Scientist: The target is the molybdopterin synthase sulfur carrier subunit from Gammaproteobacteria: MVQLQFFASIREALGVGDEQLELPEDVRTVMELRYWLQQRSANWDQALSGTNILTAINHELVQGDANITDGDEIAWFPPVTGG

The starting antibody Fv, numbered sequentially along each chain, is: VH: EVQLQESGPSLVKPSQTLSLTCSVTGDSITSDLWSWIRKFPGNKLEYMGYIDDGGKPTYHPSLKSRISITRDTSKNQYYLQLNSVTTEDTATYYCASFFPEVWGAGTTVTVSS VL: DIVLTQSPATLSVTPGDSVSLSCRASQSVGQFFHWYQQKSHESPRLLIKYATTLESGIPSRFSGSGSGTDFTLSINSVETEDFGMYFCQQFQKFPFTFGGGTKLEIK

Predicted starting complex, target first:
């Protein structure tokens, strides 16, 4: 069971700010989870499609991919603007 | 264009509560995360905490026992309260965006008898 | 907390000189790192985001380099408007922290 959080423009696009989720059997990393969430609908796909979306695990931003485990808090933020 | 402006007293007595308001224009406070940052004499900056777009605050651990960050979405304002101040709380206080990208003008607060 | 150490504390230069300011983090912050300028009587201004990306509206004489623990802000041919304080900041891990600053002053 993981806790998902969506902030700012991502939250606005999705209409939800948080979700408790039991991880699907084939999902073990943040990039796999992001892809899995993107399959929910075109809206989820678009909201999470940015190449510069920031991902945090337990309040620490991660670069690239990272493993996730039961009990983790996983958050997505839009990028710092400009550019 | 997002603009932030601090307001509140410039002088607060020790043991009292410092209360500041940040007025935000050009964006809704419910569409982003907003912070308070202070700069001490001697140029040390401290990120005091933030309030997220759902209204949930997060505080620097050293301030957790005496800080409160709240908002009023109808006024598009968010607030800092710092309880039980001492002269060590004398600083310039800024409201700012989360990372921050944008800073307010800053307001200098002196804690003195 | 992640400590950011800036050096030098003060840098005295003549306009036209090129300079580098250093910031070192106590642990890796990846590229989750910003540089700010603060001139006298002004609020801080974002110069460089993500360690290396120039913020919109900032002159191209400013550049940033580094990743992980060692970061450099470079100013090619300092102009009189560049004098003031420079702060580094990490946003990898809360609480977000700032360096102690480098004062760039006229020689």
């Amino acid at each position: 069971m993981v806790q998902l959080q969506f902030f700012a423009s991502i939250r606005e696009a999705l209409g939800v700010g948080d979700e408790q989720l039991e991880l699907p059997e084939d999902v073990r990393t943040v990039m796999e989870l992001r892809y899995w969430l993107q399959q929910r609908s075109a809206n989820w796909d678009q909201a999470l499609s940015g190449t510069n979306i920031l991902t945090a695990i337990n309040h620490e931003l991660v670069q690239g991919d990272a493993n996730i485990t039961d009990g983790d808090e996983i958050a997505w933020f839009p990028p710092v603007t400009g550019g | 264009e997002v603009q932030l402006q601090e307001s509140g007293p410039s002088l607060v007595k020790p043991s009292q509560t410092l209360s500041l308001t940040c007025s935000v224009t050009g964006d809704s406070i419910t569409s982003d995360l907003w912070s308070w940052i202070r700069k001490f004499p001697g140029n040390k900056l401290e990120y005091m905490g933030y309030i997220d777009d759902g209204g949930k605050p997060t505080y620097h651990p050293s301030l957790k026992s005496r800080i409160s960050i709240t908002r009023d979405t109808s006024k598009n304002q968010y607030y800092l309260q710092l309880n039980s101040v001492t002269t060590e709380d004398t600083a310039t206080y800024y409201c700012a965006s989360f990372f921050p990208e944008v800073w307010g003008a800053g307001t200098t607060v002196t804690v003195s008898s | 907390d992640i400590v950011l150490t800036q050096s030098p504390a003060t840098l005295s230069v003549t306009p036209g000189d090129s300079v580098s300011l250093s910031c070192r983090a106590s642990q890796s912050v990846g590229q989750f790192f910003h540089w700010y300028q603060q001139k006298s009587h002004e609020s801080p201004r974002l110069l460089i985001k993500y360690a290396t990306t120039l913020e919109s509206g900032i002159p191209s004489r400013f550049s940033g380099s580094g990743s992980g623990t060692d970061f450099t802000l470079s100013i090619n041919s300092v102009e009189t408007e560049d004098f003031g304080m420079y702060f580094c900041q990490q946003f990898q891990k809360f609480p977000f922290t700032f360096g102690g600053g480098t004062k760039l002053e006229i020689k």

Colleague: All structures and binding effects here are computed, not measured.

Scientist: The first round changes H:Phe99 to Leu, in heavy-chain CDR-H3. What happens?

Colleague: The phenylalanine rests against the target's Leu54 and Val80. With leucine, the design is a poorer predicted binder. It only grazes Leu54, and light-chain L:Phe91 loses Val80, so leucine probably underfills this hydrophobic patch.

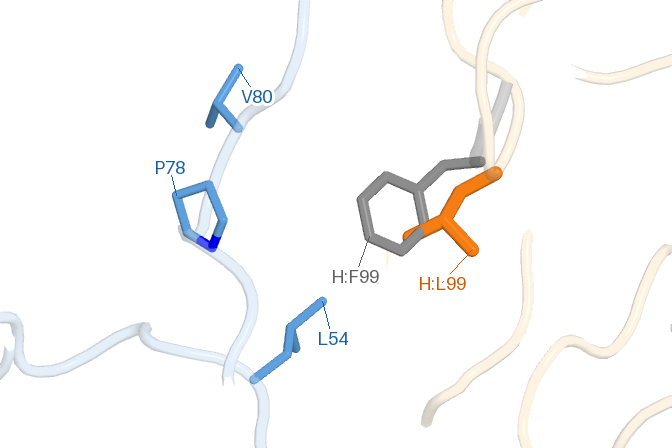
H:Phe99 to Leu near Leu54, Pro78 and Val80, with the old side chain gray, the new one orange and target residues blue. Dashes in these pictures mark polar contacts in a single prediction; the description keeps to bonds found in a majority of the models.

Scientist: What about H:Phe99 to Tyr, together with L:Thr53 to Glu in CDR-L2?

Colleague: The threonine has no lasting target contact. This pair gives a better predicted binder and becomes the baseline. H:Tyr99 keeps Leu54 and Val80 and adds a hydrogen bond to the target's Pro78 backbone, while H:Asp53 gains contact with Ala8. L:Glu53 stays unengaged, so the new hydroxyl is the likelier cause, though this round cannot separate the two.

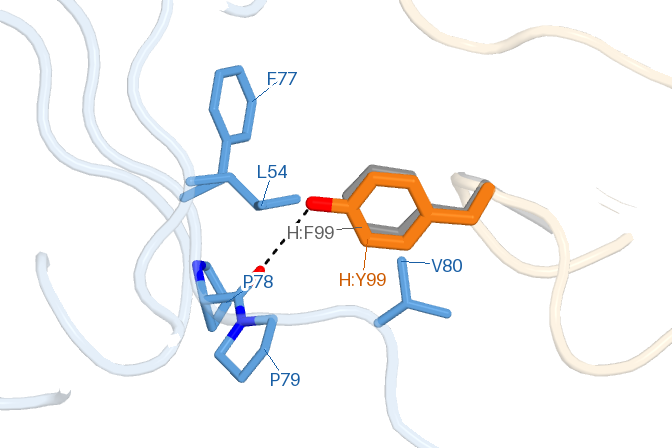
H:Phe99 to Tyr near the target's Leu54, Pro78 and Val80.

Scientist: And H:Tyr99 to Thr, which also has a hydroxyl?

Colleague: Replacing the residue that touches Leu54, Pro78 and Val80 makes a far poorer predicted binder. Threonine hardly reaches Val80, and L:His34 and L:Phe91 lose it too. A hydroxyl seems of little use without the ring to position it and fill the space.

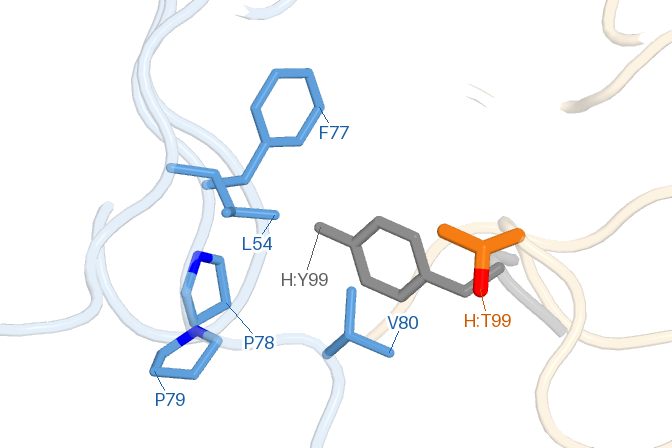
H:Tyr99 to Thr near the target's Leu54, Pro78 and Val80.

Scientist: How do L:Gly30 to Asn, L:Glu55 to Asp and L:Gln92 to Ile fare together?

Colleague: These sit in CDR-L1, L2 and L3, respectively brushing the target's Gln63, touching Gly82 and hydrogen-bonding to the Leu61 backbone. The result is a better predicted binder, and all three enter the baseline. L:Asn30 lies against Gln63, and L:Asp55 adds a hydrogen bond to the Gly83 backbone. L:Ile92 keeps the backbone-to-backbone bond while covering Glu60 and Leu61. These gains may outweigh the loss of L:Lys93's salt bridge with Glu60, but no single change can take the credit.

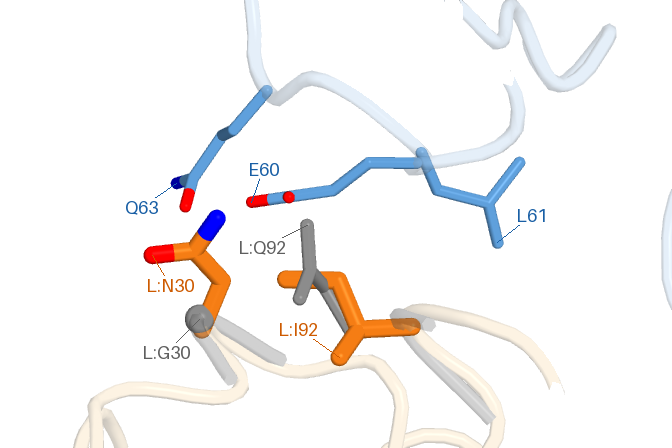
L:Gln92 to Ile and L:Gly30 to Asn near the target's Glu60, Leu61 and Gln63.

Scientist: Next, H:Ser31 to Val in CDR-H1 and L:Gln31 to Ile in CDR-L1?

Colleague: They hydrogen-bond to the target's Glu12 and Gln63, respectively. The variant is a much poorer predicted binder, with no reliable placement on the target. Neither new side chain can hydrogen-bond, which may matter beside these polar residues.

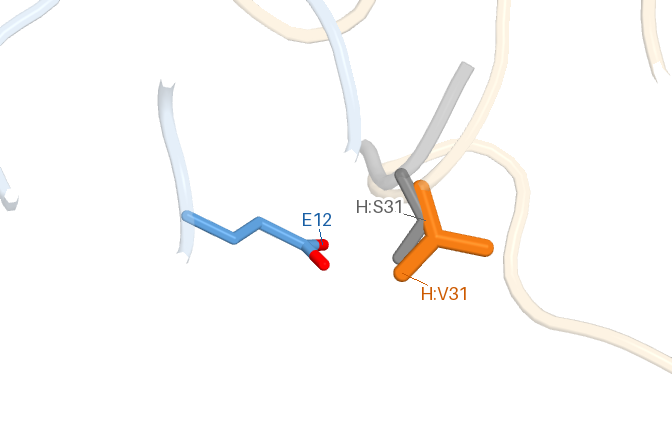
H:Ser31 to Val near the target's Glu12, overlaid on the baseline's pose.

Scientist: Suppose we take L:Phe33 to Leu, L:Asp55 to Glu and L:Ile92 to Asn?

Colleague: L:Phe33, in CDR-L1, makes no consistent target contact; the other two hold Gly82 and Gly83, and Glu60 and Leu61. Together the changes yield a poorer predicted binder. L:Leu33 stays unengaged and L:Glu55 matches the aspartate's contacts, but L:Asn92 keeps only the backbone bond. L:Phe32 and L:Tyr50 also lose Leu54. The Glu60 salt bridge returns and L:Phe94 bonds to the His59 backbone, apparently too little to offset the lost packing.

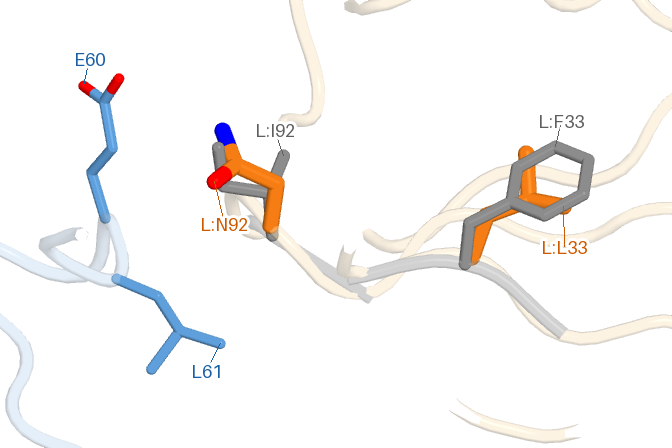
L:Ile92 to Asn and L:Phe33 to Leu, with the target's Glu60 and Leu61.

Scientist: What does H:Lys56 to Leu do in CDR-H2?

Colleague: The lysine has no stable contact with the target. The change produces a poorer predicted binder. Leucine has none either, so the contacts leave this unexplained.

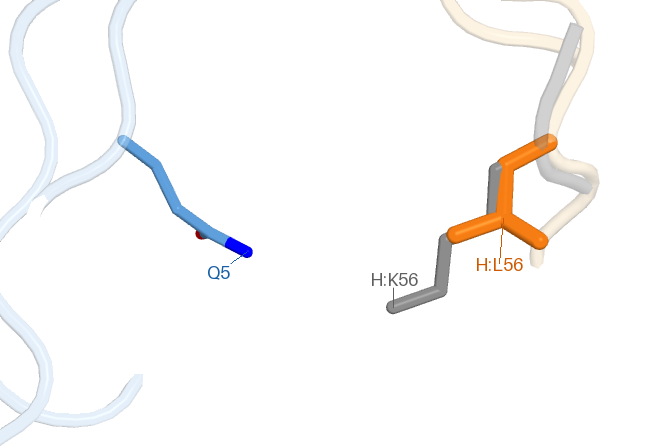
H:Lys56 to Leu, with the target's Gln5.

Scientist: And L:His34 to Asn in CDR-L1?

Colleague: The histidine leans on the target's Val80. Asparagine makes a better predicted binder and joins the baseline. It has no steady target contact itself, and L:Phe32 loses Leu54, but H:Glu101 in CDR-H3 now touches Thr81 and hydrogen-bonds to its backbone. Perhaps the smaller side chain lets the target's tail settle closer to that loop.

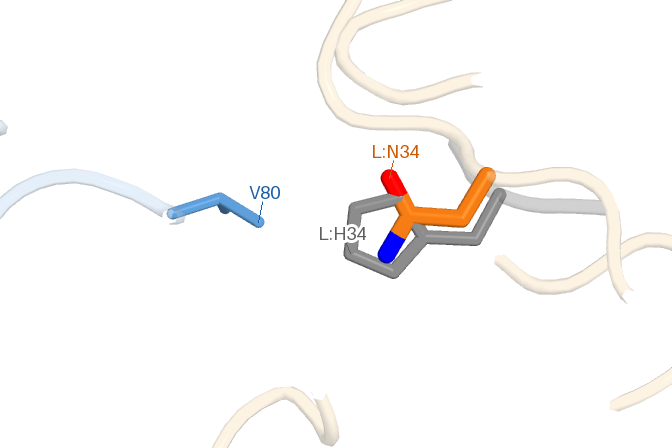
L:His34 to Asn near the target's Val80.

Scientist: What if H:Tyr99 to Phe is the only change?

Colleague: The tyrosine still contacts Leu54, Val80 and the Pro78 backbone. Without its hydroxyl, the design is a poorer predicted binder. The ring packs as before, but the Pro78 bond goes, as does H:Glu101's bond to Thr81. This isolates the hydroxyl's benefit, which probably lies in anchoring the tail.

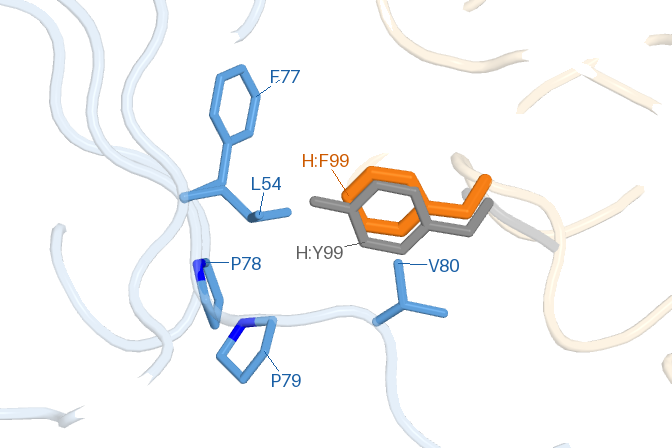
H:Tyr99 to Phe near the target's Leu54, Pro78 and Val80.

Scientist: How about H:Leu33 to Phe, L:Gln31 to Asp and L:Lys93 to Tyr?

Colleague: H:Leu33, in CDR-H1, meets the target's Phe7, L:Gln31 now just skims Gln63, and L:Lys93, in CDR-L3, lies against Glu60. A far poorer predicted binder results, with no trustworthy bound arrangement. Crowding at Phe7 or losing positive charge near Glu60 could contribute, but the cause is unresolved.

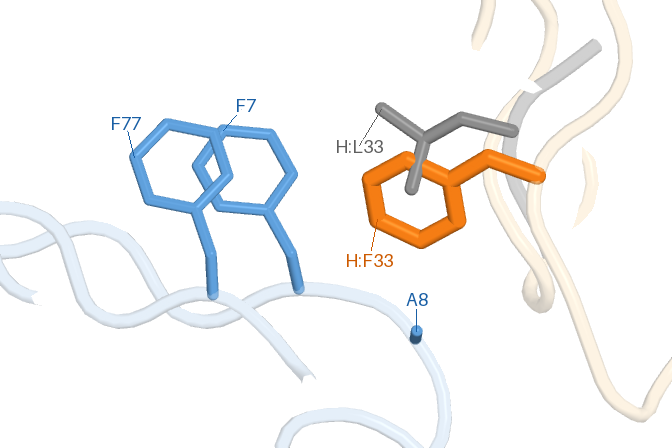
H:Leu33 to Phe near the target's Phe7, Ala8 and Phe77.

Scientist: And H:Ser31 to Asp alone?

Colleague: In this baseline the serine only brushes the target's Ala8, Ser9 and Glu12. The variant is about as good a predicted binder, and the baseline stands. Aspartate puts a like charge near Glu12, seemingly tolerated at this loosely engaged edge.

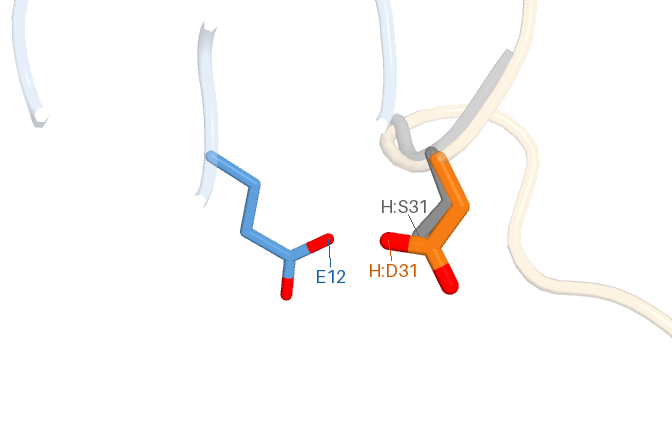
H:Ser31 to Asp near the target's Glu12.

Scientist: What comes of H:Phe98 to Trp in CDR-H3?

Colleague: That ring sits against the target's Phe77. Tryptophan leaves a much poorer predicted binder. It still touches Phe77, but L:Asp55 loses both Gly82 and Gly83, suggesting that the extra bulk shifts the fit of the tail.

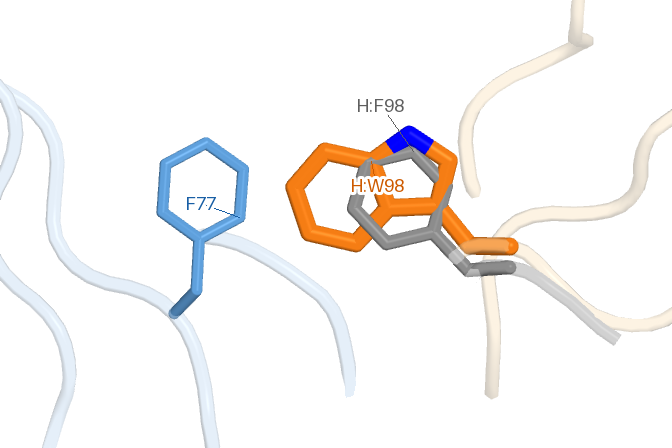
H:Phe98 to Trp near the target's Phe77.

Scientist: And L:Phe91 to Leu in CDR-L3?

Colleague: The phenylalanine spans the target's Leu61 and Val80. This one is a far poorer predicted binder. Leucine scarcely reaches Leu61 and misses Val80, while antibody contacts with Ala8, Gly82 and Gly83 also slip. The broad ring probably supports the fit well beyond its neighbors.

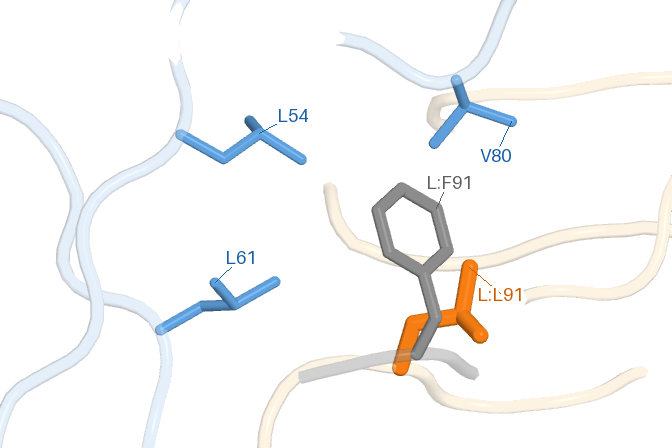
L:Phe91 to Leu near the target's Leu54, Leu61 and Val80.

Scientist: In CDR-H2, what about H:Asp52 to Glu with H:Asp53 to Arg?

Colleague: Both aspartates touch the target's Phe7, and H:Asp53 also bonds to the Ala8 backbone and forms a salt bridge with Arg11. The pair makes a far poorer predicted binder, whose position on the target is uncertain. An arginine facing Arg11 would turn attraction into repulsion, although the longer glutamate may contribute too.

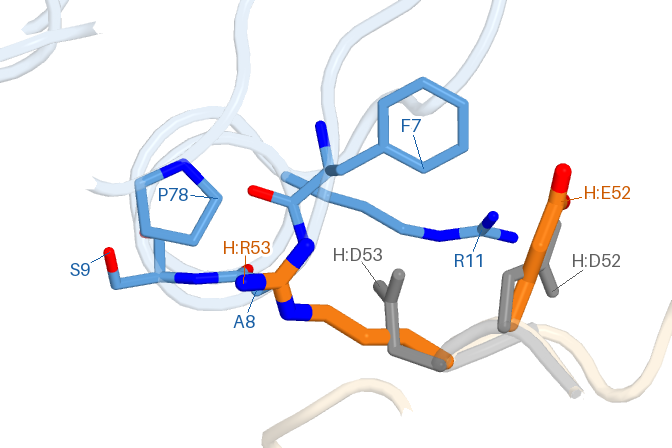
H:Asp53 to Arg and H:Asp52 to Glu near the target's Phe7, Ala8 and Arg11, overlaid on the baseline's pose.

Scientist: Now H:Ser31 to Asn, H:Leu33 to Lys and H:Phe98 to Ile?

Colleague: The serine lightly touches the target around Glu12, while the others meet Phe7 and Phe77. Again we get a much poorer predicted binder, lacking a dependable docked structure. Adding charge and removing a ring beside the target's two phenylalanines plausibly spoils the packing, but neither effect is isolated.

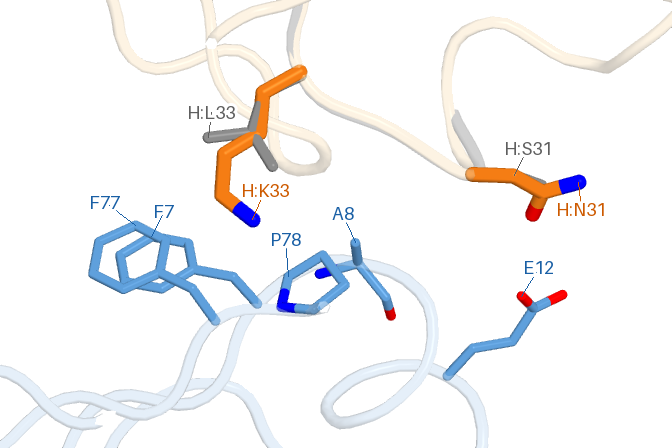
H:Leu33 to Lys and H:Ser31 to Asn near the target's Phe7, Glu12 and Phe77, overlaid on the baseline's pose.

Scientist: What follows from H:Gly54 to Trp, H:Tyr99 to Phe and L:Tyr50 to His?

Colleague: The CDR-H2 glycine grazes the target's Arg11. Both tyrosines cover Leu54 and Val80, with H:Tyr99 bonding to the Pro78 backbone and L:Tyr50, in CDR-L2, to Val80's. The combination is a far poorer predicted binder. H:Trp54 gains packing against Arg11, but both bonds vanish, L:His50 misses Leu54, and H:Glu101 lets go of Val80 and Thr81. The loosened tail likely outweighs the gain.

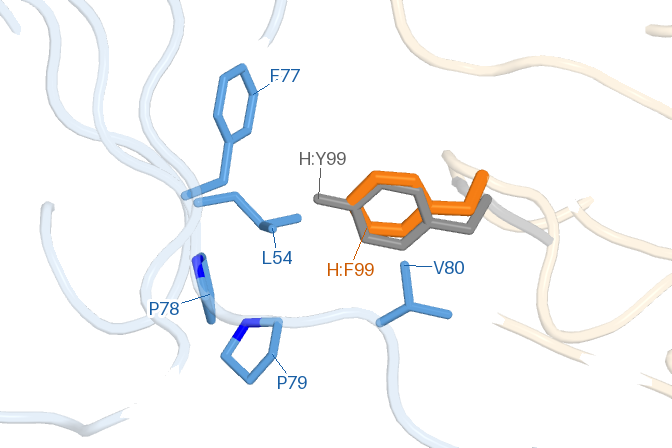
H:Tyr99 to Phe near the target's Leu54, Pro78 and Val80.

Scientist: And H:Leu33 to Ile with H:Glu101 to Leu?

Colleague: H:Leu33 contacts the target's Phe7, and H:Glu101 touches Val80 and Thr81, bonding to the latter's backbone. The design becomes a much poorer predicted binder. H:Ile33 reaches both Phe7 and Phe77, but H:Leu101 retains only Val80, and neighboring antibody contacts with Val80, Gly82 and Gly83 disappear. Losing the polar anchor is the likelier cause, though the changes are not separated.

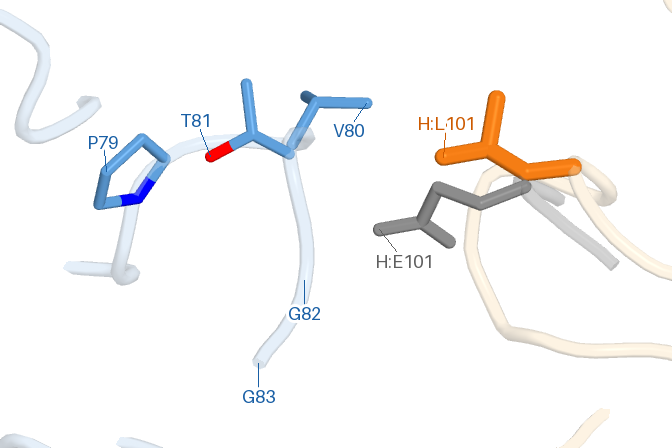
H:Glu101 to Leu near the target's Val80, Thr81 and Gly82.

Scientist: Which design is best overall?

Colleague: The baseline from round eight, carrying H:Tyr99, L:Asn30, L:Asn34, L:Glu53, L:Asp55 and L:Ile92. It is a far better predicted binder than the start, with a confidently modelled interface: VH: EVQLQESGPSLVKPSQTLSLTCSVTGDSITSDLWSWIRKFPGNKLEYMGYIDDGGKPTYHPSLKSRISITRDTSKNQYYLQLNSVTTEDTATYYCASFYPEVWGAGTTVTVSS VL: DIVLTQSPATLSVTPGDSVSLSCRASQSVNQFFNWYQQKSHESPRLLIKYATELDSGIPSRFSGSGSGTDFTLSINSVETEDFGMYFCQQFIKFPFTFGGGTKLEIK

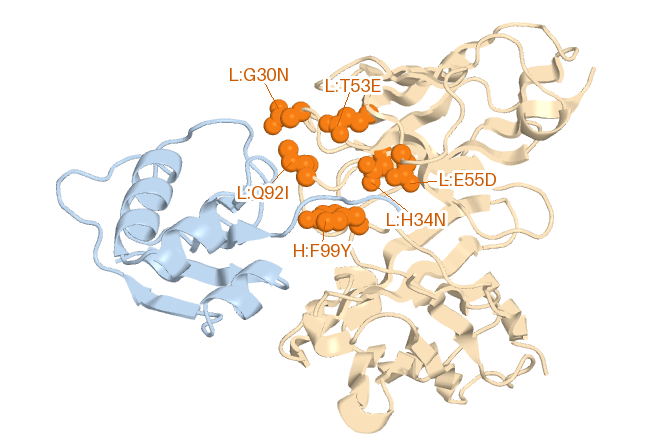
The whole final complex, with the target pale blue, the antibody pale orange and side chains that differ from the start as orange spheres.

Scientist: So what does this target want from a binder?

Colleague: The predictions favor aromatic rings around its Leu54, Leu61 and Val80, supplied by H:Tyr99, L:Phe91 and L:Tyr50. They also favor polar groups that hydrogen-bond to its tail backbone: the two tyrosine hydroxyls, H:Glu101 and an acid at L:55, with the smaller L:Asn34 nearby. Its Phe77 suits H:Phe98, and its Arg11 pairs with H:Asp53. H:Leu33 against Phe7 and L:Ile92 against Glu60 and Leu61 appear useful, though both are varied only alongside other changes.

The predictions argue against shrinking the rings at H:99 or L:91, enlarging H:98 to tryptophan and removing the tail's hydrogen-bond partners. More tentatively, they disfavor positive charge facing Arg11 and hydrophobic side chains at both H:31 and L:31.